The target is a bacterial SnoaL-like domain-containing protein.

Target sequence: MPGLRHGRERAIVNDYQHISNLIGRYGQIVDEWPRQPDAYADLFTDDAEFTDNGVTIRSRAKLHRLMSLAEEHTRDQPMLAGTRHLMLNPVIEVDGAKGNGSVDLLVIELSADHGWRIRGSGRYHDQYARDVDGTWRFRSRRLQWFKDGGPDPRSPGLGDAYAAVFQSVMNESELQ

Starting minibinder sequence: SVTMPIEVLSRDEERGRAEVEVELEFVDEDDTEIVIMTLSVPLADVEADEDTLYRAVFPEILV

Computed backbone of the complex, before any changes:
Amino acid sequence: MPGLRHGRERAIVNDYQHISNLIGRYGQIVDEWPRQPDAYADLFTDDAEFTDNGVTIRSRAKLHRLMSLAEEHTRDQPMLAGTRHLMLNPVIEVDGAKGNGSVDLLVIELSADHGWRIRGSGRYHDQYARDVDGTWRFRSRRLQWFKDGGPDPRSPGLGDAYAAVFQSVMNESELQ
Amino acid sequence: SVTMPIEVLSRDEERGRAEVEVELEFVDEDDTEIVIMTLSVPLADVEADEDTLYRAVFPEILV
């Protein structure tokens, strides 16, 4: 009976689903209380890199140690620390045992006064790999923060550039 | 093991935030790697105690 599908086509579809689940698991695990060092580290390949603000933490082992330190210092803090990393708008490309993607980030934070508030937004730039055990993992994840509708305080040059252009227009009008 | 000294760089009282520099020191038997990060944390946590500051920093690292 002919009933076999094209193997490569079926594998590609399954790979997208696995990477989509990897991205979703990241969002759930990174905020989990109590902190989950083993589950967090298992999202990454042995040689993975995580970059935030141009700063890179290298290897699964170091990511594991970082989350372990966080677990140690927060284990007596109940699930009242309200921060959620929402994984939004994933765009995924797969090429064999490798993939790349981008994922929008919205960070929300529970405020005592105002409920859930938007803390920030950004975009992950990801590389994925199917590891030797067949599991898709992050080979690298680089977070790019977006500005809060104004100049980034830690990058005043952009805000200065906008101000300079605006001031030039205003000065020309006033002097004429 | 890992250690994490923290230095306060600036305070923004209007926003109730502070900038801190965190030094993550990954020390193995024959290897040391140092990662330096600048983070924004609540000002009230900086002015509280050291344990409160540590607990405020981890959500900003684990992004």

Every structure and every effect on binding described here comes from computation, not experiment.

Up, down, or flat: where does predicted binding go after the binder mutations F26Y and M37L?

Prediction: Far down. In the starting design, F26 on the second strand rests against target I57 and K62, and M37 on the third strand meets target V55. The variant cannot be placed reliably on the target, and neither mutation can be blamed alone.

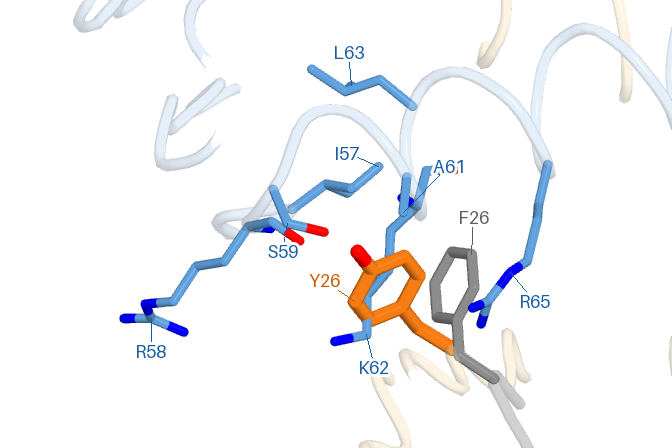
F26Y, overlaid on the earlier pose near target I57, K62 and R65, with the old side chain gray, the new one orange and target residues blue. Throughout, dashed lines are the polar contacts of just the one model drawn; a bond that most other predictions lack is treated as absent in the text.

How should the F26E, F58I variant rank against the running best in modelled binding?

Prediction: Far below it. Binder F58, on the second helix, lies against target L69, A70 and H73. The variant removes both this ring and the one at position 26, and no dependable binding arrangement emerges, plausibly because two hydrophobic contacts suffer together.

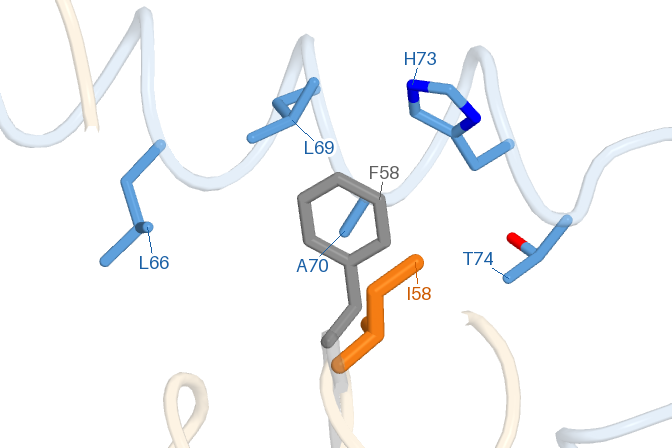
F58I beside target L69, A70 and H73.

Is the P5S variant expected to be a poorer binder than the running best?

Prediction: No, a better one, and P5S is carried forward. Neither proline nor serine at this first-strand position keeps a steady contact with the target, so the contacts do not explain the gain.

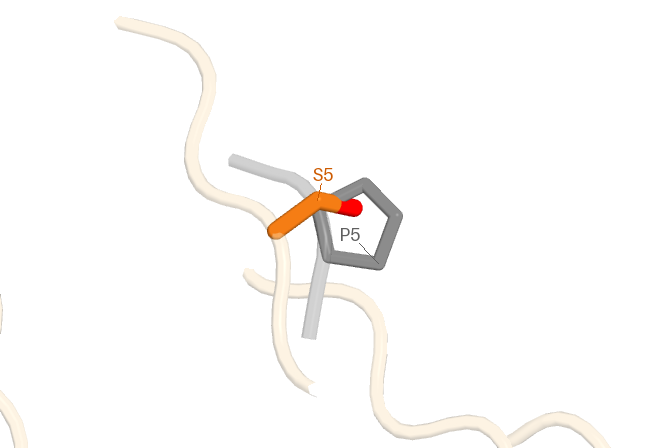
P5S, with no target residue near enough to draw.

Does computed binding go up, go down or stay flat after F26L and D28Y?

Prediction: Steeply down. In the running best, F26 touches target K62, while D28, on the same strand, forms a salt bridge with target R65. The variant's placement is uncertain. Losing the ring at 26, the charge at 28, or both could be responsible.

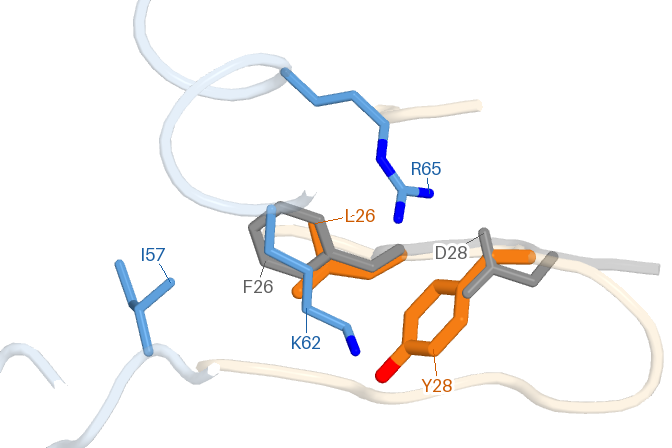
F26L and D28Y, overlaid on the earlier pose near target I57, K62 and R65.

Where should the F26Y, P59N variant rank against the running best in predicted binding?

Prediction: Above it, and both mutations are kept. Binder Y26 retains the contact with target K62, hydrogen-bonds to that residue's backbone through its new hydroxyl, and also lies against target R65. On the second helix, P59 only grazes target R35, whereas the backbone of N59 hydrogen-bonds to target R119. Either bond may help outweigh the lost contact between binder R55 and target H73.

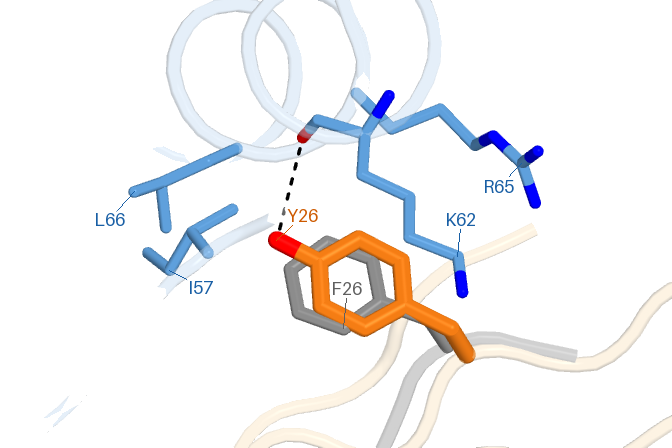
F26Y among target I57, K62, R65 and L66.

Is the E25D, L62Y variant predicted to bind more poorly than the running best?

Prediction: No, it binds better, and becomes the running best. In the binder's terminal loop, L62 touches target L66 and M67. The larger Y62 lies against target F50, T51, D52, I57 and L66. Its hydroxyl bonds to the backbone of target V55, and its own backbone to target Y40 and D52. Next door, binder V63 trades target F50, D52 and L143 for V30 and H85. Second-strand position 25 has no lasting contact before or after, so the tyrosine is the likelier cause, though it is not tested alone.

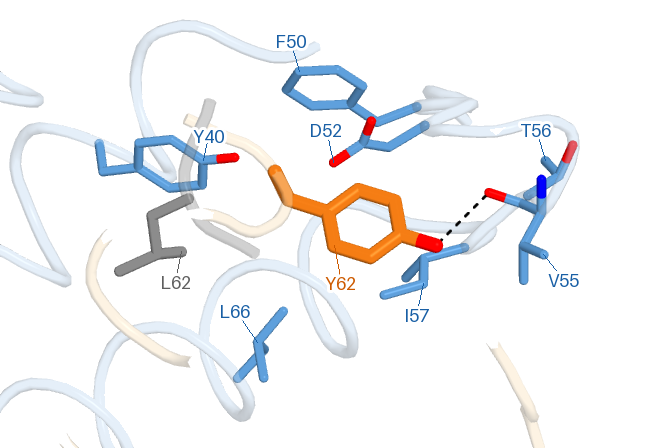
L62Y among target Y40, F50, D52, V55, I57 and L66.

Up, down, or flat: what is expected of binding after Y26F?

Prediction: Far down. This reversal removes only the hydroxyl. The ring still touches target K62 and swaps target R65 for I57, but the hydrogen bond to the K62 backbone is gone. Binder Y62 also loses its bonds to target Y40 and D52, which suggests that one hydroxyl helps seat other parts of the interface.

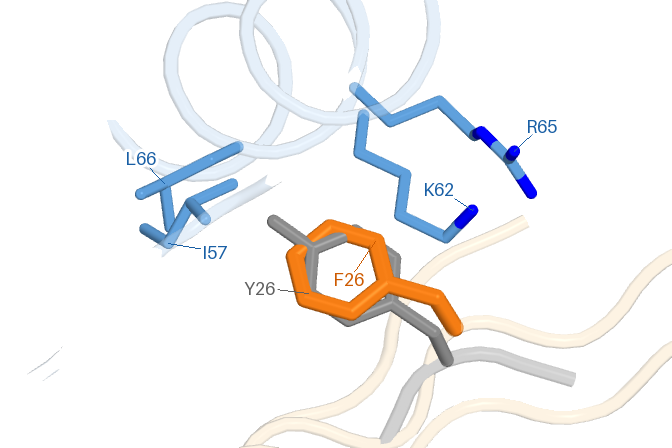
Y26F near target I57, K62, R65 and L66.

How should the Y26F, F58L variant rank against the running best in computed binding?

Prediction: Far lower. Binder F26 still meets target K62 and R65, without the hydrogen bond, and L58 still meets target L69, A70 and H73. Yet the binder shifts, and its Y62 loses target Y40, F50 and T51. Since Y26F is costly by itself, this variant cannot tell us the share due to F58L.

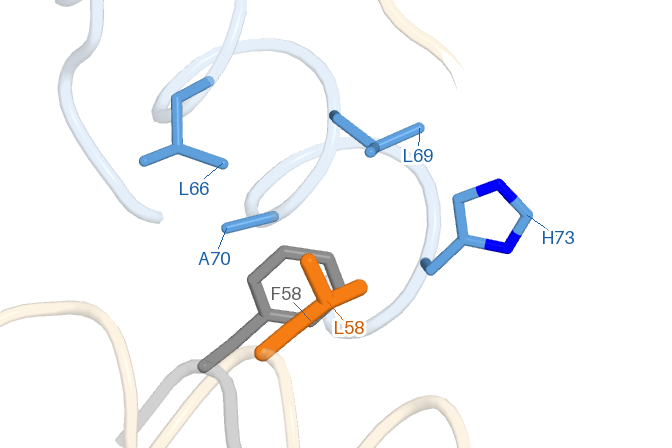
F58L beside target L66, L69, A70 and H73.

Is the A48G, E60K variant modelled as a poorer binder than the running best?

Prediction: Yes, much poorer. Position 48, on the binder's first helix, has no stable target contact with either side chain. E60, on the second helix, rests against target R119, whereas K60 only brushes target D52. A positive charge is probably unwelcome beside that arginine, although glycine could also loosen the first helix.

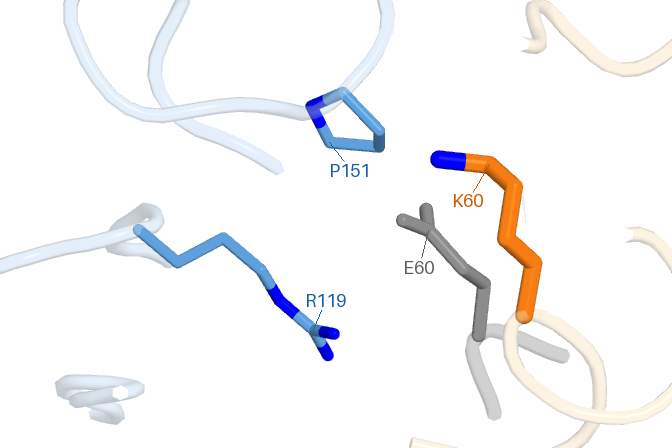
E60K near target R119 and P151.

Does predicted binding rise, fall or hold after Y26F and I34V?

Prediction: It falls sharply. Neither isoleucine nor valine at third-strand position 34 engages the target consistently. Binder F26 again lacks the bond to target K62, and binder Y62 loses target Y40, F50 and T51. The missing hydroxyl may be explanation enough.

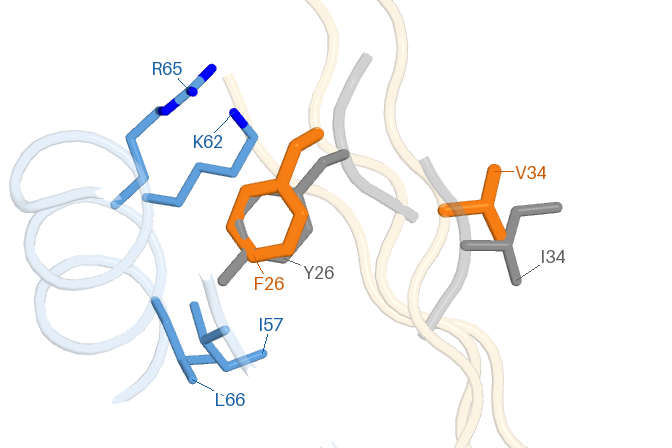
Y26F and I34V, with target I57, K62, R65 and L66.

Where should the L39F, R55L variant rank against the running best in modelled binding?

Prediction: Far beneath it. Third-strand position 39 merely goes from grazing target N53 to grazing target D52. On the second helix, R55 reaches target T74 and Q77, but the shorter L55 keeps only T74, and binder Y62 loses target T51 and D52. A long polar side chain may suit position 55 better, though the added bulk at 39 could also matter.

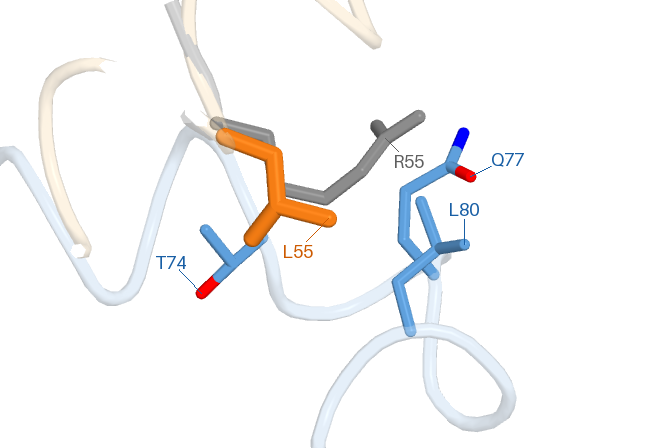
R55L near target T74, Q77 and L80.

Is the T3I, R55N variant expected to bind more poorly than the running best?

Prediction: Yes, by a wide margin. T3, on the binder's first strand, scarcely reaches target L69. Asparagine at binder position 55 may be too short to span target T74 and Q77 as arginine does, but there is no trustworthy model of the complex to confirm this.

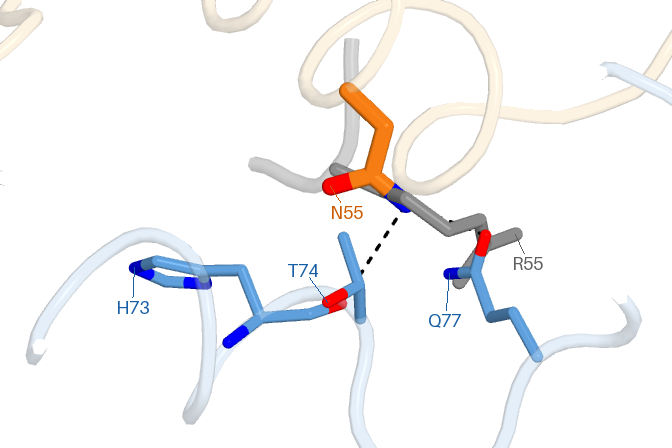
R55N near target H73, T74 and Q77.

Up, down, or flat: where does computed binding go after V2E?

Prediction: Far down. V2, on the first strand, sits against target R65 and L69. Glutamate keeps the L69 contact and forms a salt bridge with R65, but the binder shifts. Its D28 loses the bridge to that same arginine, its Y26 loses the bond to target K62, and its M37 leaves target V55. The new charge pair seems to compete with an existing one.

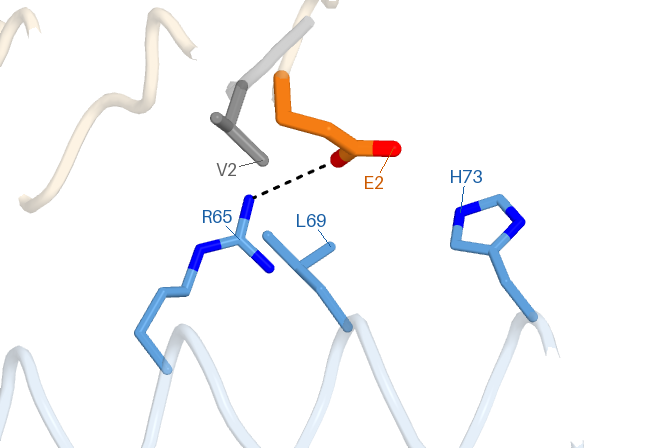
V2E near target R65, L69 and H73, with the old binder overlaid on the new pose.

How should the D28M, F58K variant rank against the running best in predicted binding?

Prediction: Far below it. Methionine cannot replace the salt bridge from binder D28 to target R65, and lysine brings a charge to where binder F58 covers target L69, A70 and H73. Either could explain why the variant finds no convincing placement.

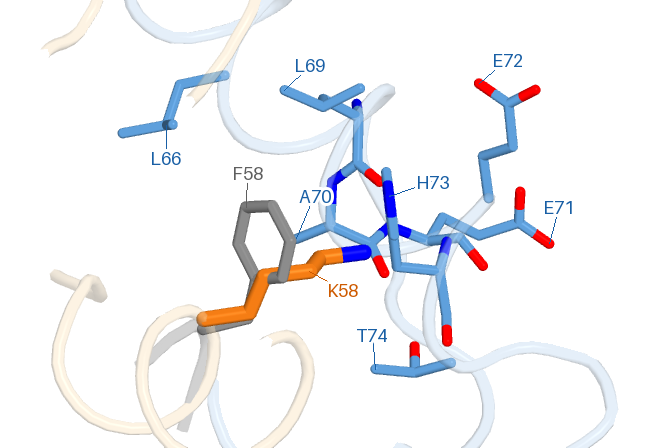
F58K, overlaid on the earlier pose near target L69, A70 and H73.

Is the E33Q, R55L variant computed to be a poorer binder than the running best?

Prediction: Yes, far poorer. E33, on the third strand, forms a salt bridge with target K62, and glutamine keeps its shape without its charge. R55L removes the arginine that meets target T74 and Q77. The resulting complex is too uncertain to read, and the two effects cannot be separated.

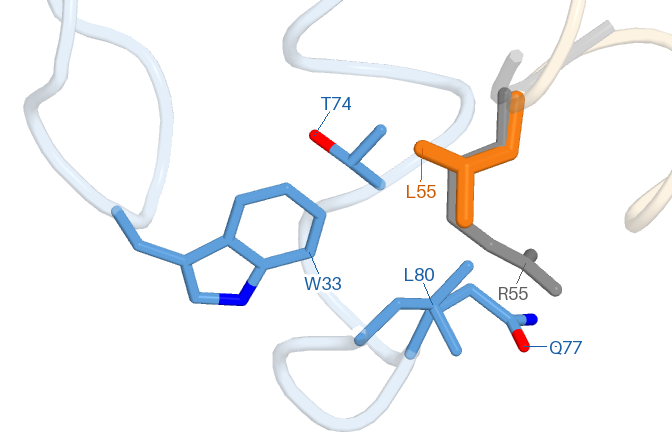
R55L with target W33, T74, Q77 and L80.

Does modelled binding go up, go down or stay flat after F58L?

Prediction: Steeply down. Leucine touches target L69, A70 and H73, just as phenylalanine does, but the binder moves and its Y62 loses target Y40, F50 and T51. With the mutation now isolated, we can infer that hydrophobicity is not enough: the ring's size and flat shape probably help position the binder.

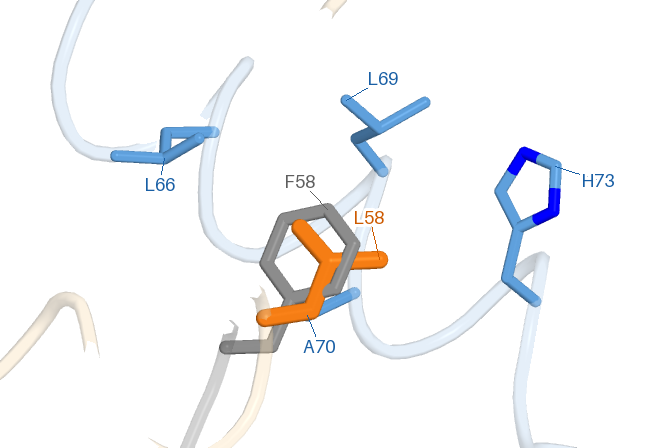
F58L against target L66, L69, A70 and H73.

Where should the E60K variant rank against the running best in expected binding?

Prediction: Far lower. The contact with target R119 again gives way to a faint one with target D52, and binder Y62 loses its backbone bonds to target Y40 and D52. The charge reversal is therefore harmful without A48G, plausibly through repulsion from the arginine.

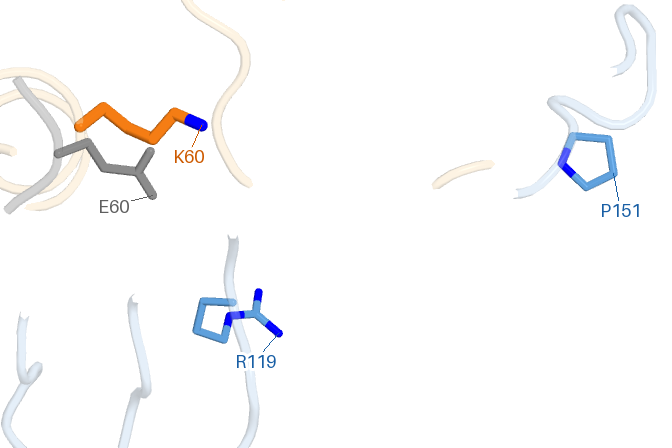
E60K beside target R119 and P151.

Is the E14P, Y26H variant predicted to be a poorer binder than the running best?

Prediction: Yes, much poorer. E14, in a binder loop, only skims target R154, while binder Y26 engages target K62 and R65. Histidine may be too short to make tyrosine's hydrogen bond, and proline may strain the loop, but the variant has no reliable placement to check either idea against.

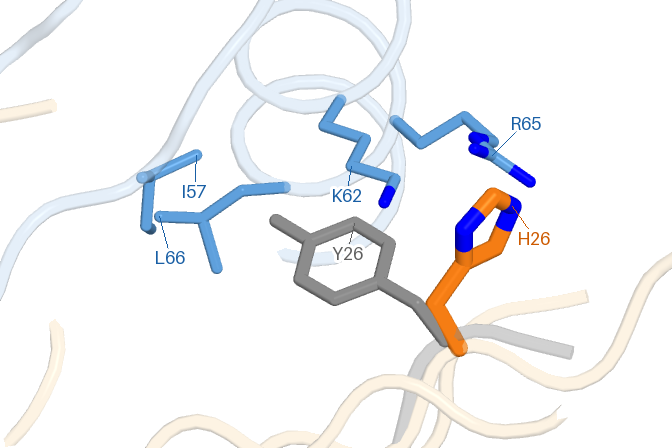
Y26H, overlaid on the earlier pose near target I57, K62, R65 and L66.

The best design overall carries P5S, E25D, F26Y, P59N and L62Y, and is predicted to bind far better than the start.

Final sequence: SVTMSIEVLSRDEERGRAEVEVELDYVDEDDTEIVIMTLSVPLADVEADEDTLYRAVFNEIYV

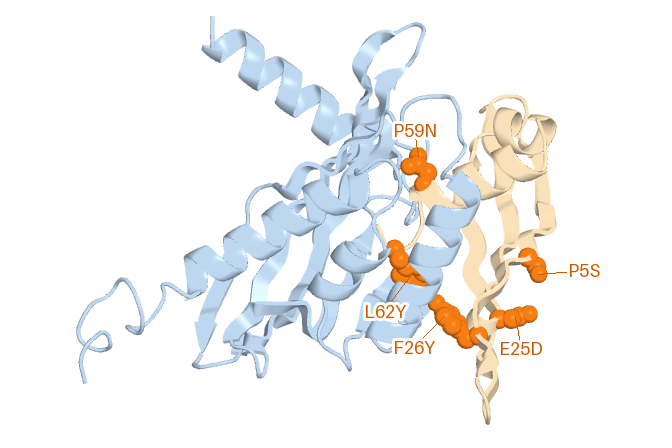
The whole final complex, with the target pale blue, the binder pale orange and side chains that differ from the start as orange spheres.

What, then, does this target want from a binder? The predictions favor aromatic side chains at binder positions 26, 58 and 62: a tyrosine at 26 that bonds to the backbone of target K62, a phenylalanine at 58 against target L69, A70 and H73, and a tyrosine at 62 beside target F50, D52 and V55. Single mutations support the first two, while the third rests on a paired change and its contacts.

Around these, the predictions favor a small hydrophobic residue at binder position 2 and glutamate over lysine at 60. Less directly, they support keeping binder M37 and R55, along with acids at 28 and 33 to pair with target R65 and K62. They disfavor removing the hydroxyl at binder position 26, replacing the ring at 58, or adding an acid at 2 that competes for an arginine already paired.